# Fitting a nanobody to a YjgF family protein

A surface that mixes oily side chains with charged ones poses a double problem: a binder must cover the nonpolar parts without burying a charge that has no partner. The target here, a YjgF family protein from Bacillota annotated as a translation initiation inhibitor, presents such a surface.

Target sequence: MNIFLKIGDSVPRDDCISEIVQLGDFVYLSGQTGRGTTFHEQCVTACYRVIDVLKDLDLRIDHIVKFTVYLTDISLKDQFISVFKNFVEAPYPAMTIVEVSALENDAMIEIEGIGVNTLRHEKSMQSSNCSDCDDQPTH

Starting nanobody: EVQLVESGGGLVQPGRSLTLSCAASGSTYSEMAMGWYRQAPGKQRELVAAILYRGTKYADSVKGRFTISRDNAKNSIYLQMNSLRPEDTALYYCARFFDLEGEDTYWGQGTQVTVSS

Structure prediction before any mutation:
């Protein structure tokens, strides 16, 4: 067992798969499928599920450096982008969007990501020269 | 099972202030959008203010007078309404939604705001 592997508190969908893991500063997000009857609903819910899983490690969506988006119909790419733009701002993440023949649970979209946890660095920059700042992080 | 509980409506004189509150329960997504709509007699329901995942939005008619805010710990939003005018008289609804373009909106029962002397 890798004792340095940090995982989130979210209940895994399978007994052998974490929803999010961190090793060192690197963060790996399991794919999050969309929920709902329309593609629009699935895009929105997939984005919110990513956000909720990231909160297990106190991370924001802008901690994801690279997204990979799986669609069952690539012709819907622009509709996905129109939803996704509501969740991000510059500087934008890297992204790959590909078509696949099927996704689990008959989903139309699945989003995975790779990120970097910069929270300690961000806190250090905010509190430079402050000797009575924040408790030491644990994990 | 989303429930929205509104409060703070009432009768006020023009130029005065009023604060509306809305507490949400049963939400499955922690940062789902919330906002306020209003409907005056004989008019269509219109957006007043919303807190979206990224940013806030206000109707032009209320910009600079109304302020929306959120308290995530209480799962609540507030609408501070300053410099009230008779045309602000309406039934005010709290709403919870995925985004402004979606049709999956949860509504509260509404709270009446009446601005008159």
């Amino acid at each position: 067992m890798n004792i340095f592997l940090k995982i989130g508190d979210s209940v895994p969908r399978d007994d052998c798969i974490s929803e999010i893991v961190q090793l060192g500063d690197f963060v790996y997000l399991s794919g999050q499928t969309g929920r709902g009857t329309t593609f629009h609903e699935q895009c929105v819910t997939a984005c919110y599920r990513v956000i909720d899983v990231l909160k297990d490690l106190d991370l924001r969506i802008d901690h994801i450096v690279k997204f990979t988006v799986y669609l069952t119909d690539i012709s819907l790419k622009d509709q996905f982008i129109s939803v996704f733009k509501n969740f991000v701002e510059a500087p934008y993440p890297a992204m790959t969007i590909v078509e696949v023949s099927a996704l689990e649970n008959d989903a139309m979209i699945e989003i995975e990501g790779i990120g970097v946890n910069t929270l300690r660095h961000e806190k250090s920059m905010q509190s430079s020269n402050c000797s009575d700042c924040d408790d030491q992080p644990t994990h | 099972e989303v429930q929205l509980v509104e409060s703070g409506g009432g009768l006020v004189q023009p130029g005065r202030s009023l604060t509306l509150s809305c507490a949400a329960s049963g939400s499955t997504y922690s940062e789902m959008a919330m906002g306020w709509y209003r409907q005056a007699p004989g008019k269509q329901r219109e957006l007043v203010a919303a807190i979206l995942y990224r940013g806030t939005k206000y109707a032009d008619s209320v910009k600079g007078r109304f302020t929306i805010s959120r308290d995530n710990a209480k799962n609540s939003i507030y609408l501070q309404m300053n410099s009230l005018r008779p045309e602000d008289t309406a039934l005010y609804y709290c709403a919870r939604f995925f985004d402004l373009e979606g049709e999956d909106t949860y509504w509260g029962q509404g709270t009446q705001v009446t601005v008159s002397s």

Residues are numbered sequentially along each chain, not by an antibody scheme. The site is mostly helical, with the target's Val44, Tyr48, Ile51 and Phe87 lying among its charged Glu41, Arg49, Asp52 and Lys55. The nanobody meets it with all three binding loops, CDR1, CDR2 and CDR3.

All structures and binding outcomes here come from computed models of the complex, not from measurements. Each variant is made from, and compared with, the template, meaning the best design so far.

## CDR1 and its neighboring loops

The first variant combines S30D in CDR1 with R54I in CDR2. Ser30 hydrogen-bonds to target Asp52 and Lys55, while Arg54 bonds to the backbone of target Lys85 and Val88 and rests against Glu89. Once these changes are made, the predicted interaction is undermined. No reliable pose emerges. A carboxylate beside Asp52 could be repelled, and isoleucine cannot replace arginine's hydrogen bonds, but the two effects cannot be separated here.

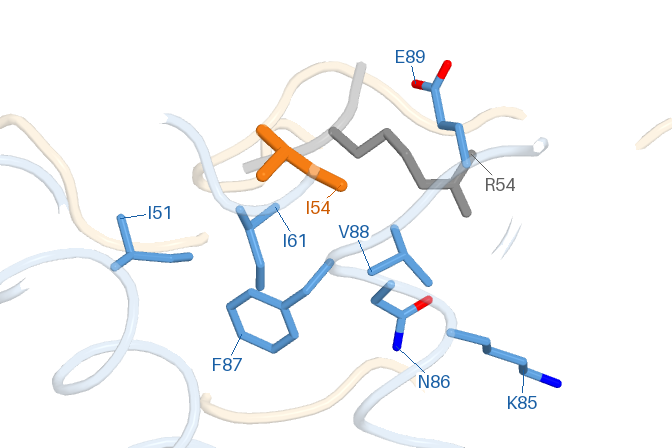
R54I near target Ile51, Ile61 and Lys85 through Glu89, with the old side chain gray, the new one orange and target residues blue. Here and below, any dashes link polar atoms that lie close in one sampled model; the text goes by what most predictions agree on, which may be fewer bonds.

M32Y replaces a CDR1 methionine that only grazes target Tyr48. Here the change lowers predicted binding. The variant cannot be placed with confidence; perhaps a rigid ring fits poorly where a flexible chain sits.

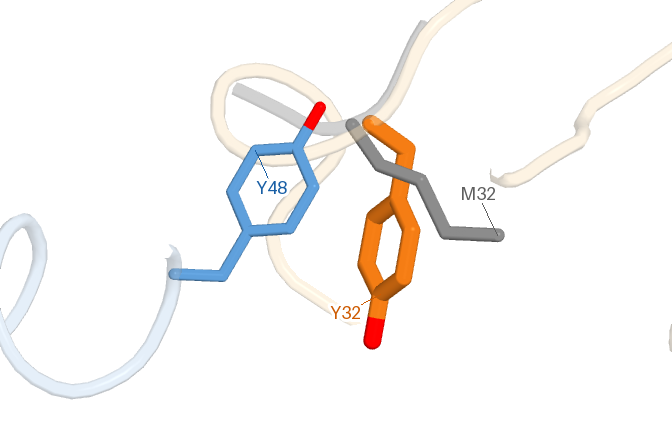
M32Y beside target Tyr48, laid onto the template's pose.

The next variant pairs S30D with F98L in CDR3. Ser30 bonds to target Asp52 and Lys55, and Phe98 lies against target Val44 and Thr45. Binding after these changes is predicted to be reduced. The new contacts are uncertain, and this pair alone cannot distinguish charge repulsion from the loss of the ring.

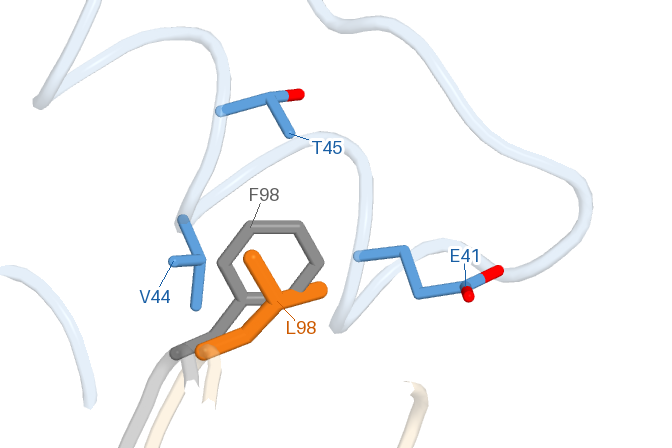
F98L with target Glu41, Val44 and Thr45, laid onto the template's pose.

## CDR2 at target Phe87, CDR3 at target His40

Y53V shortens the CDR2 tyrosine that packs against target Ile51 and Phe87. The binder bearing Y53V is expected to stick to the target less well than the template. Its pose is unresolved. Valine is nonpolar but probably too short to span both partners.

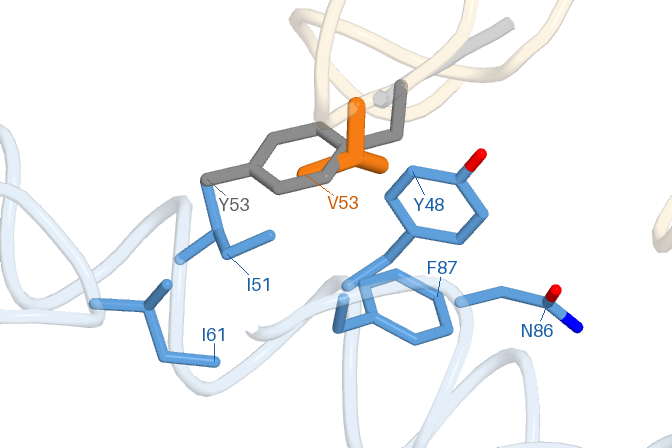
Y53V among target Tyr48, Ile51, Ile61, Asn86 and Phe87.

Y53S keeps a hydroxyl at that position but removes the ring that meets Ile51 and Phe87. Once Y53S is made, the modelled interaction is weakened, with no dependable placement. A hydroxyl on a short side chain seems a poor substitute for a broad packing surface.

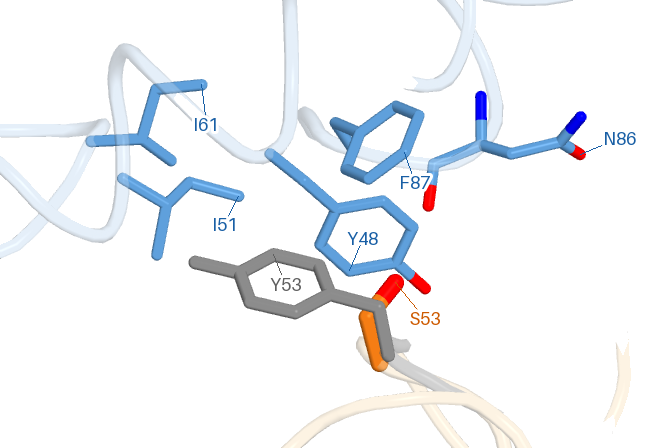
Y53S near target Ile51 and Phe87, overlaid on the template's pose.

In CDR3, D99N turns the aspartate that hydrogen-bonds to target His40 into a neutral amide. Here D99N lowers computed binding and leaves the pose uncertain. Because the shape hardly changes, the likely loss is the carboxylate, a stronger hydrogen-bond acceptor that would also attract a protonated histidine.

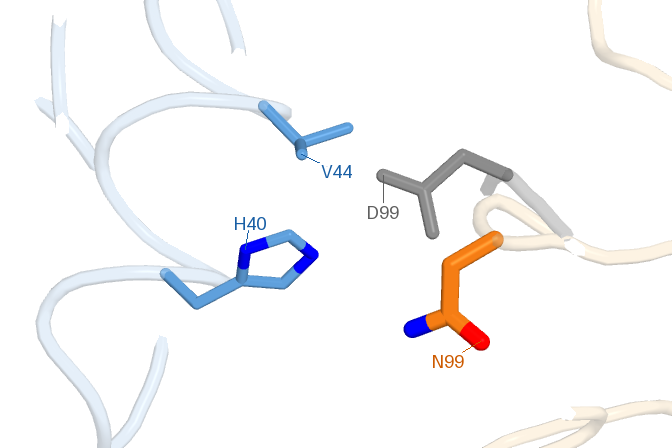
D99N with target His40 and Val44, overlaid on the template's pose.

Y53M and R54N alter adjacent CDR2 residues: the tyrosine on target Ile51 and Phe87, and the arginine that reaches the backbone of target Lys85 and Val88. Binding after the pair is predicted to fall. No trustworthy contacts can be read. Methionine lacks a flat ring and asparagine lacks arginine's reach, so either could be responsible.

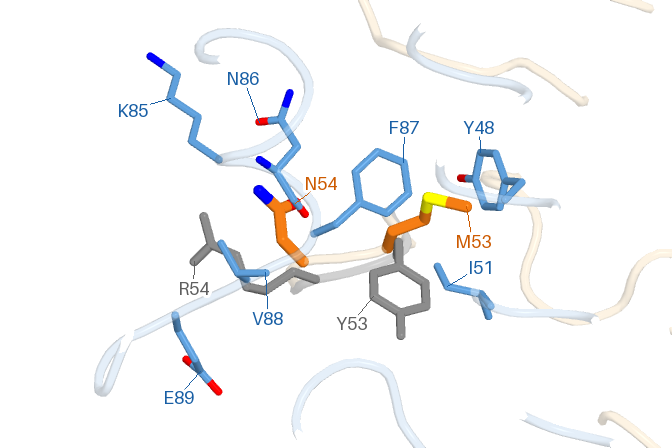
Y53M and R54N near target Ile51 and Lys85 through Glu89, laid onto the template's pose.

## CDR1 along the target helix

S30R puts a long, positive side chain in place of the serine bonded to target Asp52 and Lys55. The binder bearing S30R is predicted to stick about as well as the template, which stays as it is. Attraction to Asp52 might offset repulsion from Lys55, but without a reliable pose, contacts cannot explain the tie.

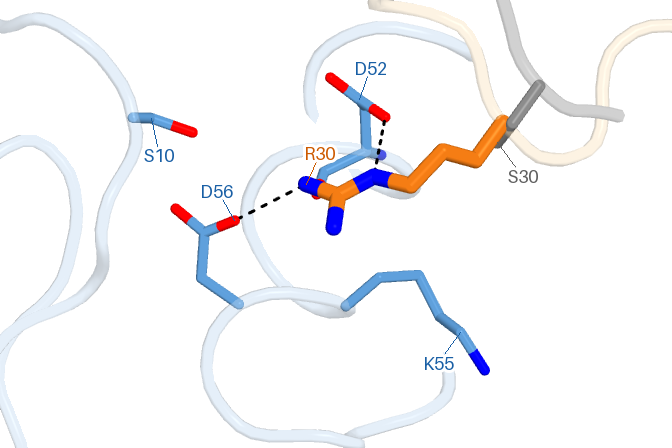
S30R with target Ser10, Asp52, Lys55 and Asp56.

T28H and Y29N come together. Binder Thr28 only brushes target Asp52, whereas Tyr29 lies across target Thr45, Tyr48 and Arg49. Once both changes are made, the predicted interaction is undermined, and no settled arrangement appears. Losing the ring is a plausible cause, although the histidine may contribute.

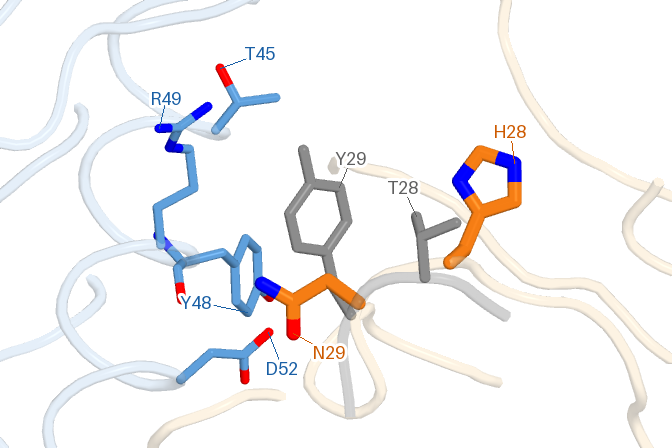
T28H and Y29N with target Thr45, Tyr48, Arg49 and Asp52, laid onto the template's pose.

Y29R changes only that tyrosine, with its packing on Thr45, Tyr48 and Arg49. Here Y29R lowers modelled binding. The new contacts are unknown, but arginine gives up the aromatic face and may bring a like charge close to target Arg49.

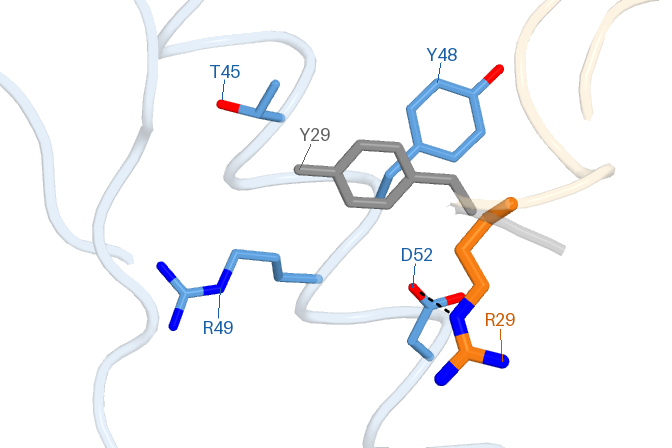
Y29R beside target Thr45, Tyr48, Arg49 and Asp52.

## Around target Thr45

F98L now appears alone, replacing the CDR3 ring that rests on target Val44 and Thr45. Binding after F98L is predicted to improve, and this variant becomes the template. Leu98 keeps both partners and also packs against target Glu41, suggesting that a smaller, branched side chain fits this stretch of helix better. The result also points to S30D as the liability in the earlier pairing with F98L: a helpful change can be hidden by its companion.

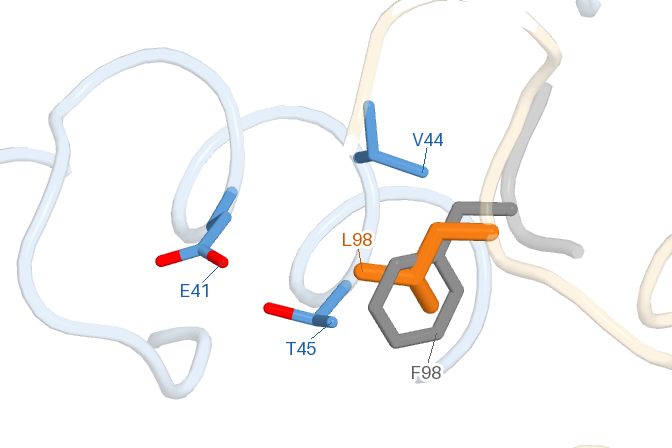
F98L against target Glu41, Val44 and Thr45.

Y29R returns on the template carrying Leu98, where Tyr29 contacts target Thr45 and Tyr48. The binder bearing Y29R is expected to stick far worse than this template. Again there is no credible pose. A loss in both backgrounds supports the inference that this position suits a neutral ring better than a flexible cation.

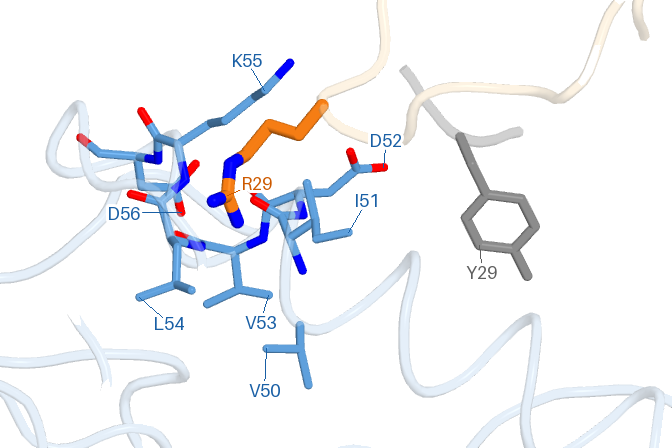
Y29R laid onto the template's pose, with target residues Val50 through Asp56.

## The flanks at target Val88 and Glu41

R54L and D104L each replace a charge with leucine. In the current template, CDR2's Arg54 bonds to the backbone of target Lys85 and Val88 and packs against Asn86 and Val88, while CDR3's Asp104 has no lasting target contact. Once both changes are made, the predicted interaction is strengthened, and both join F98L in the template.

Leu54 lies against target Asn86, Phe87, Val88 and Glu89, and Leu104 just skims target Glu41. Binder Tyr53 also gains contact with target Ile61 while losing one with Tyr48. Broader packing may repay the lost hydrogen bonds, and removing a negative charge near Glu41 may help, but neither change can be credited alone.

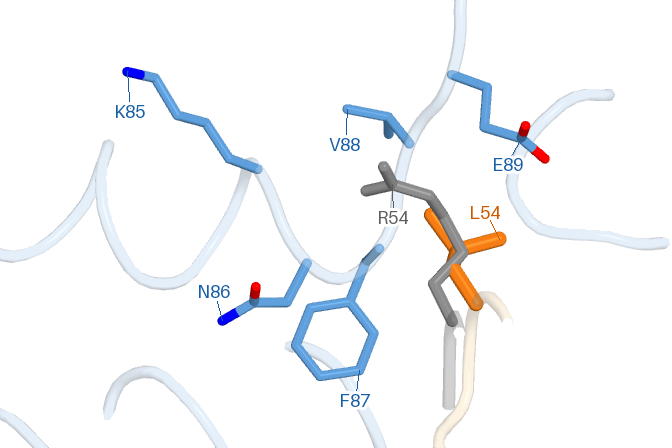
R54L beside target Lys85, Asn86, Phe87, Val88 and Glu89.

## Around target Tyr48 and the base of CDR3

M32F places a ring without a hydroxyl at the CDR1 position where methionine lightly touches target Tyr48. Here M32F lowers predicted binding sharply, and no clear pose remains. Since tyrosine also fares poorly, ring bulk is a likelier problem than the hydroxyl. Met32 may help shape its loop, a role that its slight target contact would not reveal.

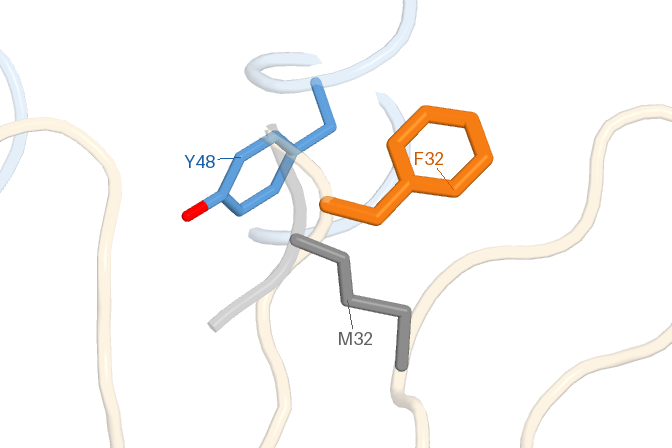
M32F next to target Tyr48.

T105V swaps a hydroxyl for a methyl group on a CDR3 residue that makes no consistent contact with the target. Binding after T105V is computed to improve, so the template takes on this change too. Val105 makes no consistent contact either, though elsewhere binder Ser30 regains a hydrogen bond to target Lys55 seen in the starting design. Local contacts do not explain the gain; an indirect effect on loop shape is possible.

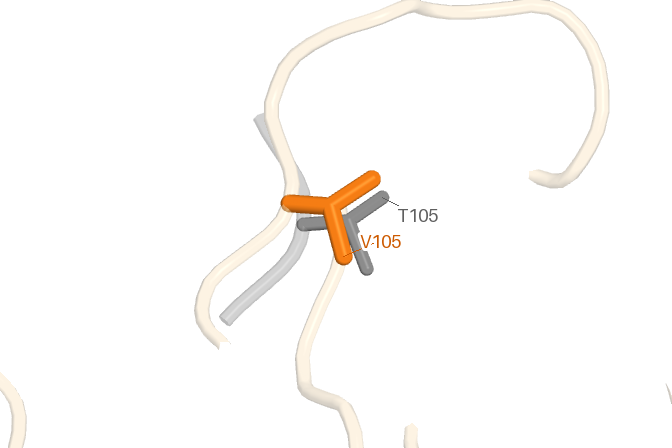
T105V, with no target residue close enough to be drawn.

E31W in CDR1 is paired with Y53L in CDR2. Glu31 packs against target Tyr48, Ile51 and Lys55 and forms a salt bridge with that lysine, while Tyr53 covers target Ile51, Ile61 and Phe87. The binder bearing both is predicted to stick far worse than the template. Its placement is uncertain. Tryptophan cannot keep the salt bridge and leucine offers less surface than tyrosine, so both may contribute.

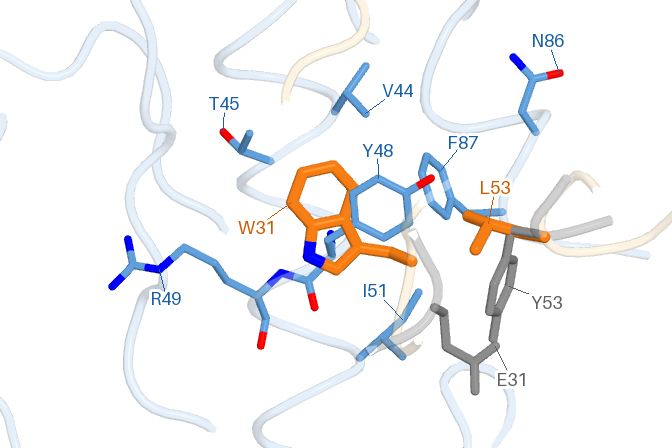
E31W and Y53L near target Tyr48, Ile51 and Phe87, overlaid on the template's pose.

Y29F and A33W both fall in CDR1. Tyr29 rests on target Thr45, Tyr48 and Arg49, and Ala33 scarcely reaches Tyr48. Once these changes are made, the modelled interaction is severely undermined, with no reliable pose. Crowding by tryptophan is a reasonable guess, but a role for the missing tyrosine hydroxyl cannot be excluded.

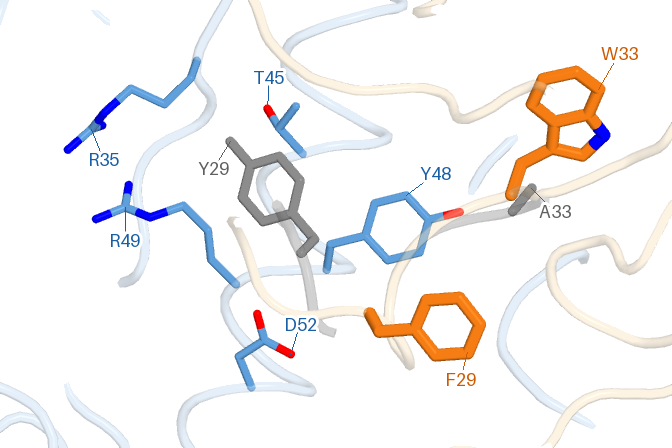
Y29F and A33W near target Arg35, Thr45, Tyr48 and Arg49, laid onto the template's pose.

## The whole interface

The best design carries R54L, F98L, D104L and T105V. Its predicted binding is far better than that of the start, although the modelled interface is only moderately confident.

Final nanobody: EVQLVESGGGLVQPGRSLTLSCAASGSTYSEMAMGWYRQAPGKQRELVAAILYLGTKYADSVKGRFTISRDNAKNSIYLQMNSLRPEDTALYYCARFLDLEGELVYWGQGTQVTVSS

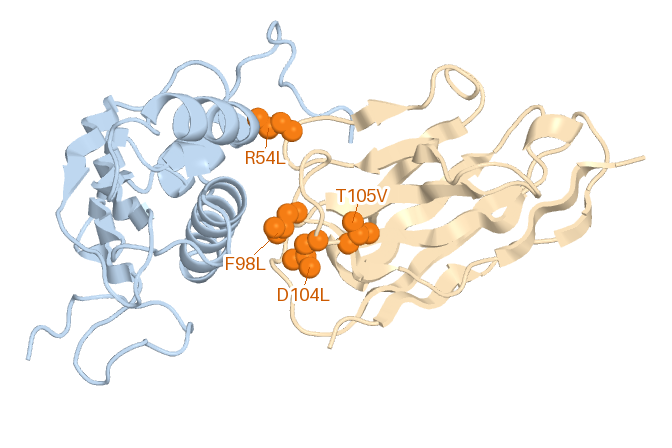
The final complex, with the target pale blue, the binder pale orange and side chains that differ from the start as orange spheres.

The predictions favor a binder with two aromatic anchors: Tyr29 across target Thr45, Tyr48 and Arg49, and Tyr53 on target Ile51, Ile61 and Phe87. Leucine is preferred to phenylalanine at binder position 98, where in the final model it packs against target Glu41, Thr45 and Tyr48, with a backbone hydrogen bond to Tyr48. Leucines at binder positions 54 and 104 are favored as a pair, the former covering target Asn86 through Glu89, and valine at 105 appears to help indirectly.

Around this packing, the models favor matched polar partners: binder Ser30 with target Asp52 and Lys55, binder Glu31 with Lys55, and binder Asp99 with target His40, which binder Glu101 also touches.

On the binder, the predictions argue against arginine at 29, aromatic rings at 32, small side chains at 53, a neutral amide at 99 and probably aspartate at 30. Tryptophan at 31 or 33 is also suspect, though each appears only alongside another change.